User: The target is an AraC family transcriptional regulator from Gracilibacillus, a member of a large family of bacterial proteins that control gene expression, and the chain shown may be only one domain of it.
Target sequence: MSNYKILEKDAFRFIGFKTKLEGSVNIHAEEFSSQKTEFFKGIIHDGKMALLQPLSESKYGYGVVTTDKKTAYYYAGVRTTQKGIAGTEEVLFSGGKYLVLSDEGGLSRLAFDKLENQAFNQILTNDFEYTYNGKPIAEVLLNGNPADAEVEVWIPIE
The binder is a 65-residue minibinder made mostly of two helices.
Starting design: MTRENAEKVLASYHRLKKEYREVSKQEQTEKNKKRLAMLSSVILEVKGAIRYYFGEYVKESQLNQ

Predicted complex (target, then binder):
Amino acid sequence: MSNYKILEKDAFRFIGFKTKLEGSVNIHAEEFSSQKTEFFKGIIHDGKMALLQPLSESKYGYGVVTTDKKTAYYYAGVRTTQKGIAGTEEVLFSGGKYLVLSDEGGLSRLAFDKLENQAFNQILTNDFEYTYNGKPIAEVLLNGNPADAEVEVWIPIE
Amino acid sequence: MTRENAEKVLASYHRLKKEYREVSKQEQTEKNKKRLAMLSSVILEVKGAIRYYFGEYVKESQLNQ
């Protein structure tokens, strides 16, 4: 049994470094897990998150998944109204309804993977009142601790 | 972000580094090599998170212990 909330959220802006996710057309594919981990590790190691930190207008950490129906992309970045820096791209989150799943404990990457699996395979089924609308998904770290994480996943719905 | 949250994440960081040192002293079987690789990755991520979220609470010298 999966716990979730349906919440109305205001629009917001994100900027981040982008990578292509390979091996599936499904936005929640399990093979993306190691790709997301390796991308974040590189962004941290190269000092790129430090460049973004002064621009952040949220205490939370954000990873973002987008799709153009053929390809999924992952972003490591910040919520901000400021202009981006070299190498970053803007992602706009629309105002409206979101399916919000939460978890705590353990590694943040595993928690996000579990929540995304629950959302797409258990909640957003043919009988559910709402559907995923194809717009950006947020992976949100609430407590700054990726080894004992408090997380949310925000999935835009219609 | 609070000082209490910073203390918890710093404790996690040092626990992971201690485990890395302990496994490093053992025979380097394939199991232990994989464990070290995983610990190295998580340690990097936690160190980055400390610098990003908790830089006002945690000094660099505390990350080198």
Where does the binder sit on the target?

Model: It sits against a mostly nonpolar surface of the target. One side is helical, with Lys41, Ile44, Met49 and Gln53. The other side is made of loops, running through Asn143, Gly144, Asn145 and Pro146, with Gly61 and Leu107 close by. The binder's second helix does most of the work: Val42, Leu44, Glu45, Val46, Ala49, Tyr52 and Tyr53 all face the target, and Phe54 follows just after the helix. From the first helix, Val9 reaches target Asn145. The structures here are modelled, and each verdict on binding is a prediction computed from the modelled interface, not a measurement.

User: Start with F54I. In the template, Phe54 lies in the loop after helix 2 and rests on target Gly144. Does the variant bind more tightly or more loosely than the template?

Model: Much more loosely, by prediction, so the template stays as it is. The model no longer places the binder confidently, which leaves no contacts to read for Ile54. Isoleucine is nonpolar too, so the likely loss is the flat aromatic ring against the glycine.

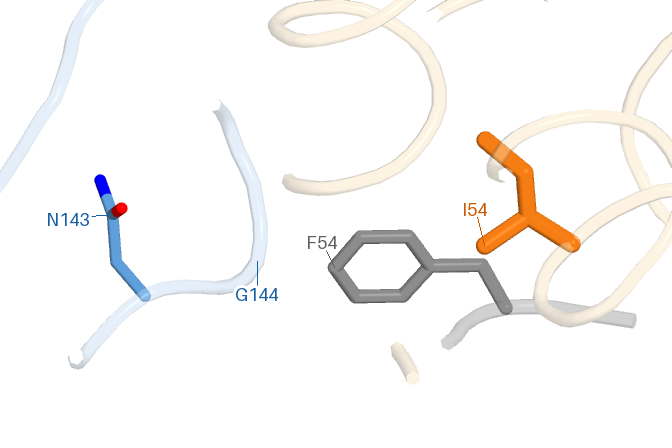
F54I beside target Asn143 and Gly144, with the old side chain in gray, the new one in orange and the target's residues in blue. Throughout, dashed lines are the polar contacts of just the one model drawn; a bond that most other predictions lack is treated as absent in the text.

User: Next, Y52F. Tyr52, late in helix 2, packs against target Met49 and Gln53. With this mutation, would the binder hold the target more firmly?

Model: Yes, more firmly, according to the prediction, and Y52F is carried into the new template. Phe52 keeps Met49 and Gln53 and adds target Val78. The mutation removes only a hydroxyl, and a less polar ring probably suits the nonpolar Met49 and Val78 better.

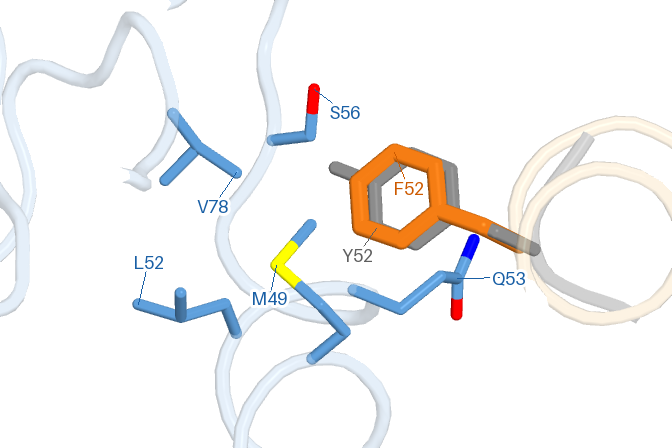
Y52F beside target Met49, Leu52, Gln53, Ser56 and Val78.

User: Now a double variant, A49E with F52V. Ala49 packs on target Pro146, and Phe52 covers Met49, Gln53 and Val78. What is the consequence for binding?

Model: Decline, and the predicted drop is large. The template is unchanged. Neither new side chain can be located with confidence. The variant puts a charge beside a proline and removes an aromatic ring, and either could plausibly do the harm. The pair doesn't show which matters more.

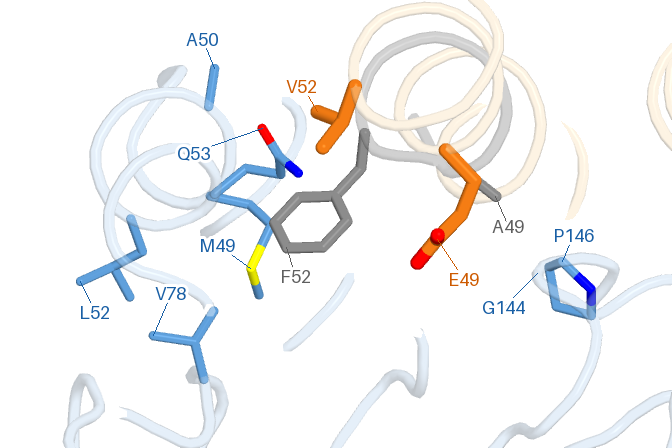
A49E and F52V beside target Met49, Ala50, Leu52, Gln53, Val78, Gly144 and Pro146.

User: Take V9N, V42M and V46L together. Val9 touches target Asn145, Val42 touches Leu107, and Val46 touches Pro146. How would you describe the impact on binding?

Model: Most likely negative, and strongly so in the prediction; the template holds. The modelled complex becomes too uncertain to assign contacts to any of the three. One possible reason is fit, since methionine and leucine are both larger than the valines they replace, but asparagine also brings polarity at position 9. No single mutation can be blamed.

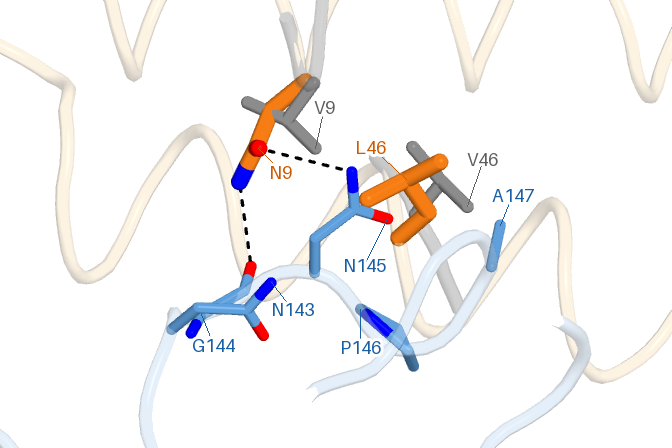
V9N and V46L beside target Asn143, Gly144, Asn145, Pro146 and Ala147.

User: Next come N5Q and Y53F. Asn5, in helix 1, has no steady contact with the target. The side chain of Tyr53 hydrogen-bonds to the backbone of target Gly61 and packs on Gly61 and Gly144. What happens to binding strength?

Model: It is predicted to increase, and both mutations enter the template. Gln5 only grazes target Asn143. Phe53 gives up the hydrogen bond but still packs on Gly61 and Gly144, and it now reaches Tyr60 as well. The added contact between aromatic residues may outweigh the lost hydrogen bond, though the two mutations are never separated.

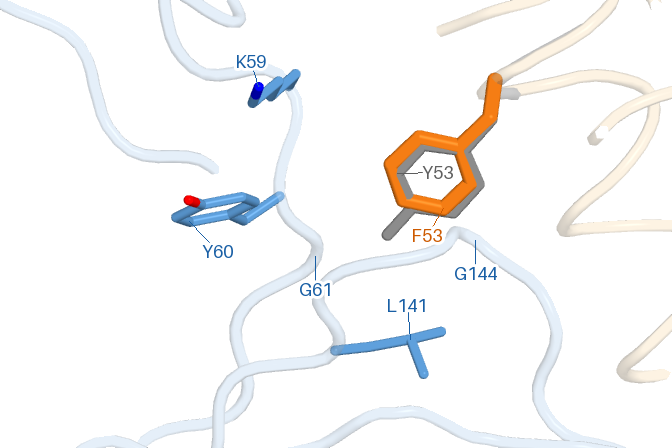
Y53F beside target Lys59, Tyr60, Gly61, Leu141 and Gly144.

User: Consider V46W alone. Val46 sits mid-helix against target Pro146. Is the variant a tighter or a looser binder than the template?

Model: Looser by a wide margin, as modelled, and the template is kept. Trp46 has no reliable placement on the target. Tryptophan is nonpolar enough for a proline, so size is the likelier problem: it is far bulkier than valine.

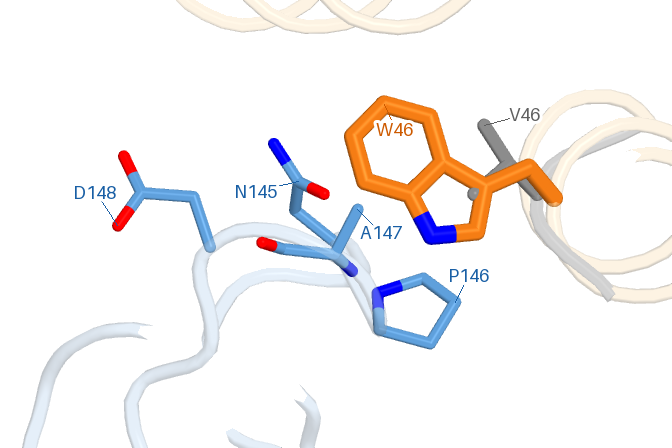
V46W, laid onto the earlier design's pose, beside target Asn145, Pro146, Ala147 and Asp148.

User: What about L16F, F53A and F54E together? Leu16, in helix 1, only brushes target Ala147. Phe53 packs on Tyr60, Gly61 and Gly144, and Phe54 on Gly144. Would the binder hold on more firmly?

Model: No, far less firmly, the prediction says, so the template is untouched. None of the three new residues has a trustworthy position. Two neighboring aromatic rings disappear at once, one of them replaced by a charge, which probably strips much of the cover from the glycines. How much L16F adds can't be told.

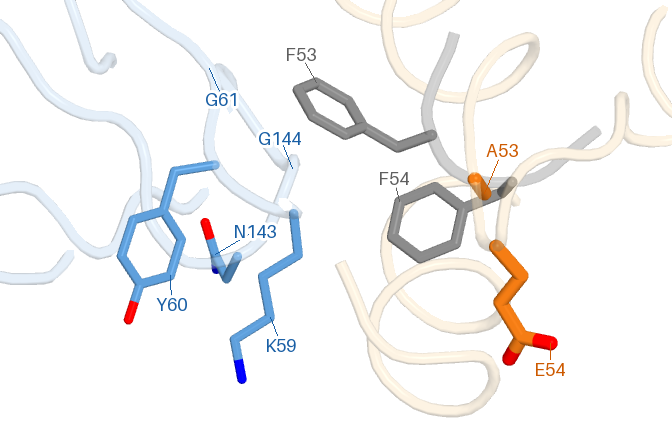
F53A and F54E, laid onto the earlier design's pose, beside target Lys59, Tyr60, Gly61, Asn143 and Gly144.

User: Now V9D, L44D and A49M. Val9 meets target Asn145, Leu44 meets Lys41 and Ile44, and Ala49 meets Pro146. A verdict on the consequence?

Model: Decline, again predicted to be large, and the template remains. The model loses its confident placement of the binder. Two nonpolar side chains become acidic, a poor match for a largely nonpolar surface, while methionine adds bulk at position 49. The three shares can't be divided.

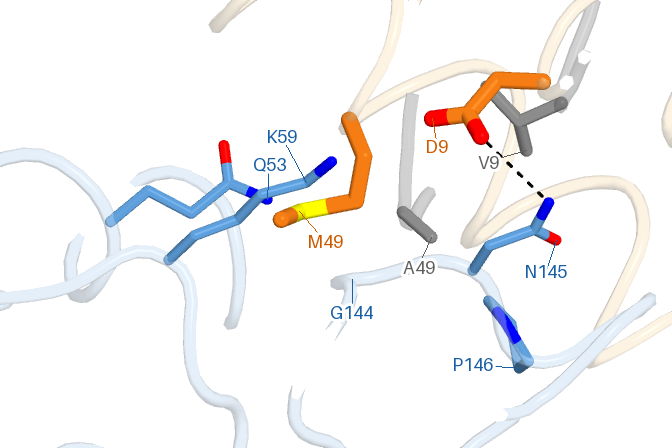
V9D and A49M beside target Gln53, Lys59, Gly144, Asn145 and Pro146.

User: L44M and F54N come next. Leu44 packs on target Lys41 and Ile44, and Phe54 on Gly144. How would you describe the impact?

Model: Very negative, most likely, so the template is not replaced. This time the contacts can be read. Met44 packs on target Lys41 and His45, while Asn54 hardly reaches Gly144. The loss of the Phe54 ring is the more likely cause, since F54I alone is also predicted to be far worse, but this pair doesn't prove it.

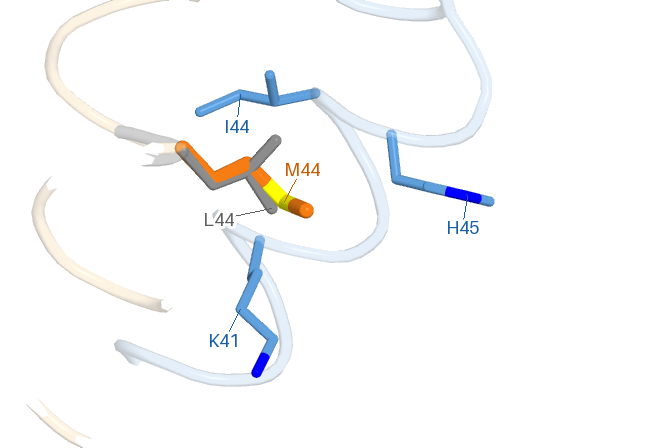
L44M beside target Lys41, Ile44 and His45.

User: Try K25A. Lys25 is in helix 1 and has no steady contact with the target. What does the mutation do to binding strength?

Model: Binding strength is predicted to be essentially unaffected, and the template keeps Lys25. Ala25 makes no steady contact either, so the result fits a position that lies away from the interface.

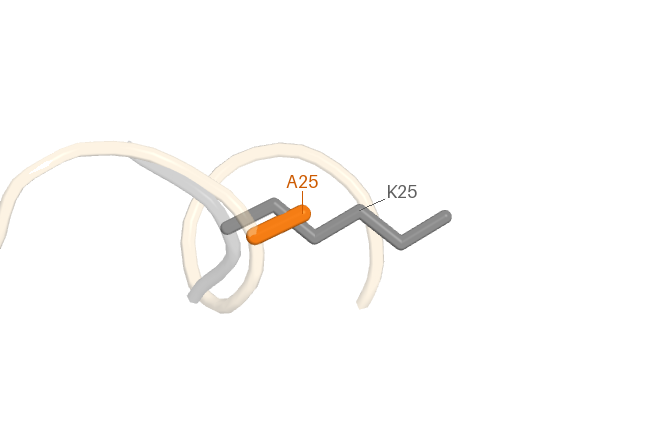
K25A, with no target residue close enough to be drawn.

User: Back to position 46 with V46K. Val46 still packs on target Pro146. Tighter or looser than the template?

Model: Much looser, on the model's reckoning, and valine stays in the template. Lys46 can't be placed with any certainty. Lysine is both longer than valine and charged, and a nonpolar contact with proline offers that charge little.

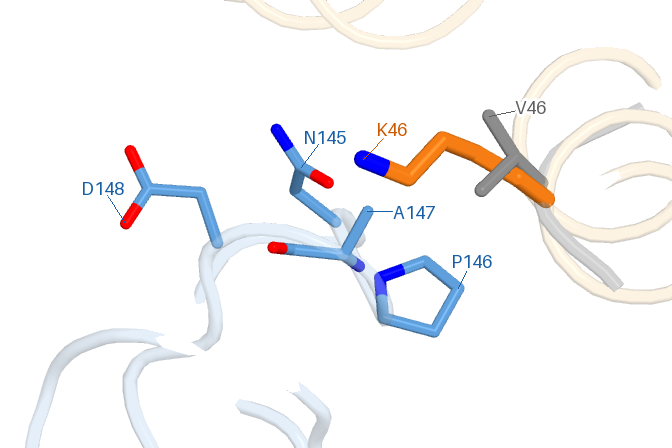
V46K, laid onto the earlier design's pose, beside target Asn145, Pro146, Ala147 and Asp148.

User: Consider V42F, A49K and F52I. Val42 packs on target Leu107 and Ala49 on Pro146. Phe52 packs on Met49, Gln53, Ser56 and Val78. Would this binder grip more firmly?

Model: No, much less firmly, by prediction, and the template carries on unchanged. No dependable contacts remain for the three. Isoleucine, like the valine tried earlier at position 52, is nonpolar but has no ring, which may be part of the trouble. Both times, though, Ala49 also became a charged residue, so the causes stay tangled.

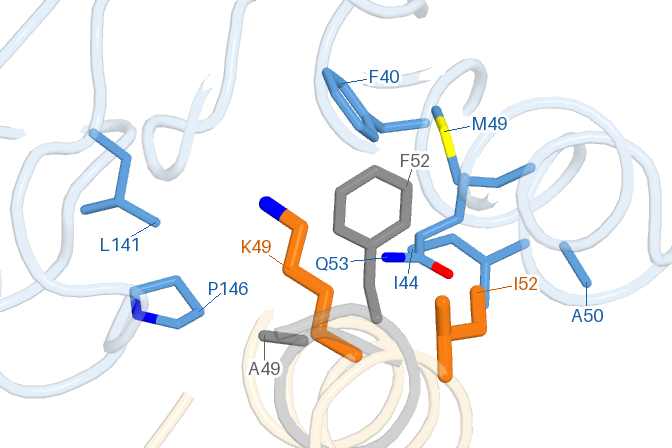
A49K and F52I beside target Phe40, Ile44, Met49, Ala50, Gln53, Leu141 and Pro146.

User: Now L44I by itself. The binder's Leu44 touches target Lys41 and Ile44. The consequence?

Model: None, or close to it, in the prediction; the template keeps leucine. The new isoleucine still packs on target Lys41 but loses steady contact with the target's Ile44. The two side chains are equally nonpolar and similar in size, which probably explains the small effect.

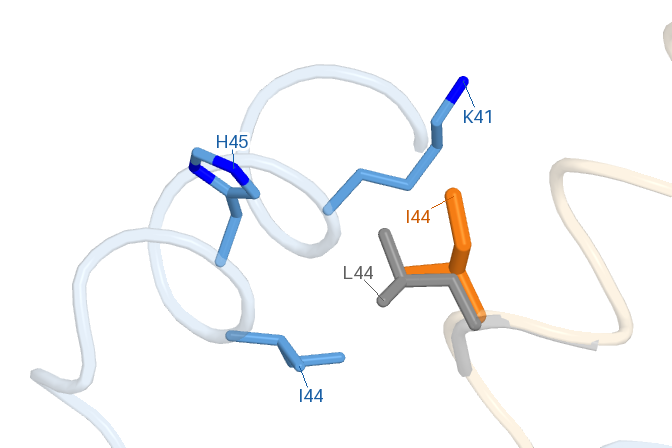
L44I beside target Lys41, Ile44 and His45.

User: And S12A? Ser12, in helix 1, hydrogen-bonds to target Asn145. What is the impact?

Model: Negligible, most likely, and Ser12 stays in the template. Ala12 can't make that hydrogen bond and only skims target Ala147, yet the predicted binding hardly moves. The bond seems to contribute little here.

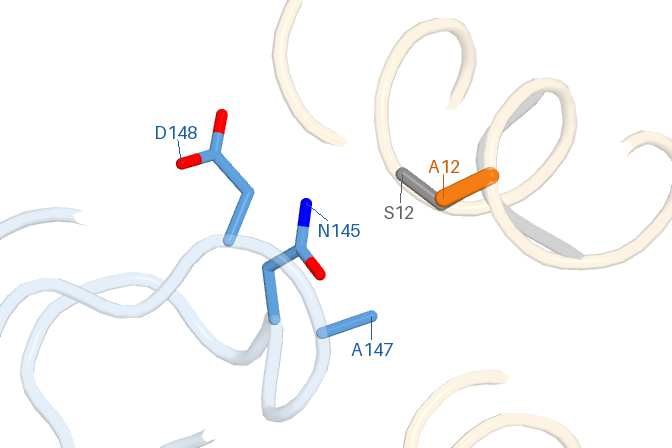
S12A beside target Asn145, Ala147 and Asp148.

User: Next, M38F, G48D and G55P. Met38, early in helix 2, just reaches target Leu107. Gly48 just reaches Ile44, and Gly55, in the loop, has no steady contact. What happens to binding strength?

Model: It is predicted to increase, and all three mutations join the template. Phe38 now packs firmly on target Leu107, Asp48 packs on Ile44 and Met49, and Pro55 lightly touches Gln53. Unchanged residues gain too: Leu44 reaches His45, Glu45 reaches Phe40, and the backbone of Phe52 hydrogen-bonds to Gln53. Larger side chains at 38 and 48 probably cover more of the target, but the three mutations come as a set and none can claim the gain.

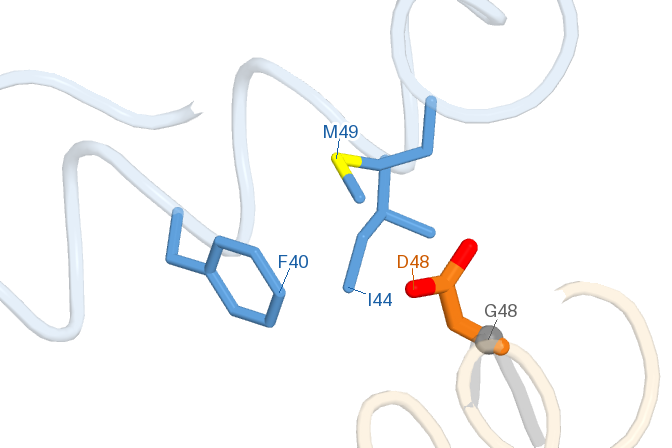
G48D beside target Phe40, Ile44 and Met49.

User: Then S41A with V46A. Ser41 packs on target Lys41, and Val46 on Pro146. Tighter or looser?

Model: Looser, in the prediction, though the drop is smaller than for the other variants at position 46. The template stands. Ala41 still packs on target Lys41, while Ala46 barely meets Pro146, and the binder's Glu45 moves in to pack there instead. Alanine is probably too small to fill valine's place, although S41A may also play a part.

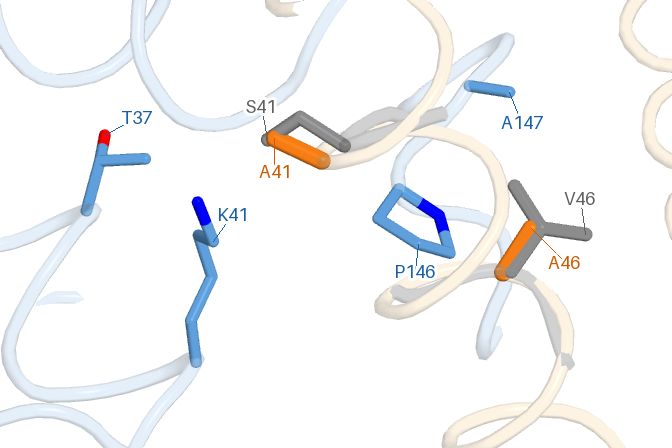
S41A and V46A beside target Thr37, Lys41, Pro146 and Ala147.

User: And A49I with F54S? Ala49 packs on target Pro146, and Phe54 on Gly144. Would the hold be firmer?

Model: No, far weaker as predicted, and the template is retained. The binder shifts on the surface. Ile49 packs on target Ile44 and Pro146, but Ser54 has no steady contact. Binder residues Arg15, Leu16 and Phe38 pick up new contacts, while Met1, Ser41 and Leu44 lose some of theirs. Losing the Phe54 ring is a likely factor, and the extra bulk at 49 may be another.

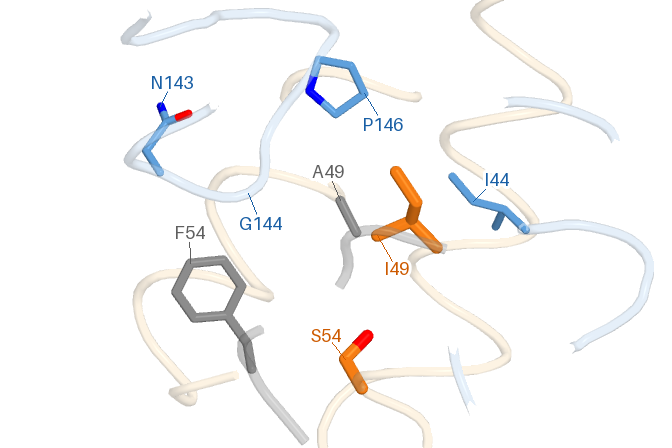
A49I and F54S beside target Ile44, Asn143, Gly144 and Pro146.

User: Which design comes out best overall?

Model: The template that carries N5Q, M38F, G48D, Y52F, Y53F and G55P. Its predicted binding is far better than the starting design's, and the model places it confidently.
Final design: MTREQAEKVLASYHRLKKEYREVSKQEQTEKNKKRLAFLSSVILEVKDAIRFFFPEYVKESQLNQ

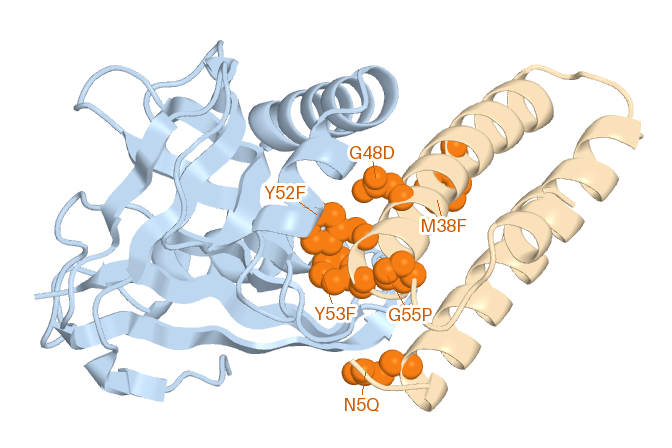
The whole final complex, with the target in pale blue, the binder in pale orange and the side chains that differ from the start as orange spheres.

User: So what does this target want from a binder?

Model: Above all, the predictions favor aromatic rings at the end of helix 2. At position 52, phenylalanine beats tyrosine in a direct comparison, against target Met49, Gln53 and Val78. At 53, phenylalanine covers Tyr60, Gly61 and Gly144, though its gain arrives together with N5Q. At 54, phenylalanine on Gly144 looks essential: isoleucine alone is far worse, and every variant with glutamate, asparagine or serine there also falls.

Around target Pro146, the side chains need to be nonpolar and the right size. Valine suits position 46, where tryptophan and lysine each fail alone, and where leucine and alanine appear only in losing combinations. Alanine looks best at 49, since glutamate, methionine, lysine and isoleucine all belong to variants that decline sharply, but none is tested alone. The same caution applies to keeping valine at 9 and 42.

Position 44 accepts leucine or isoleucine about equally, while aspartate there is suspect. Phenylalanine at 38, aspartate at 48 and proline at 55 are favored as a group. Positions 12 and 25 tolerate alanine, so they offer little to gain from that change. What to avoid, then, is losing the rings at 52 to 54, and putting charge or excess bulk against Pro146.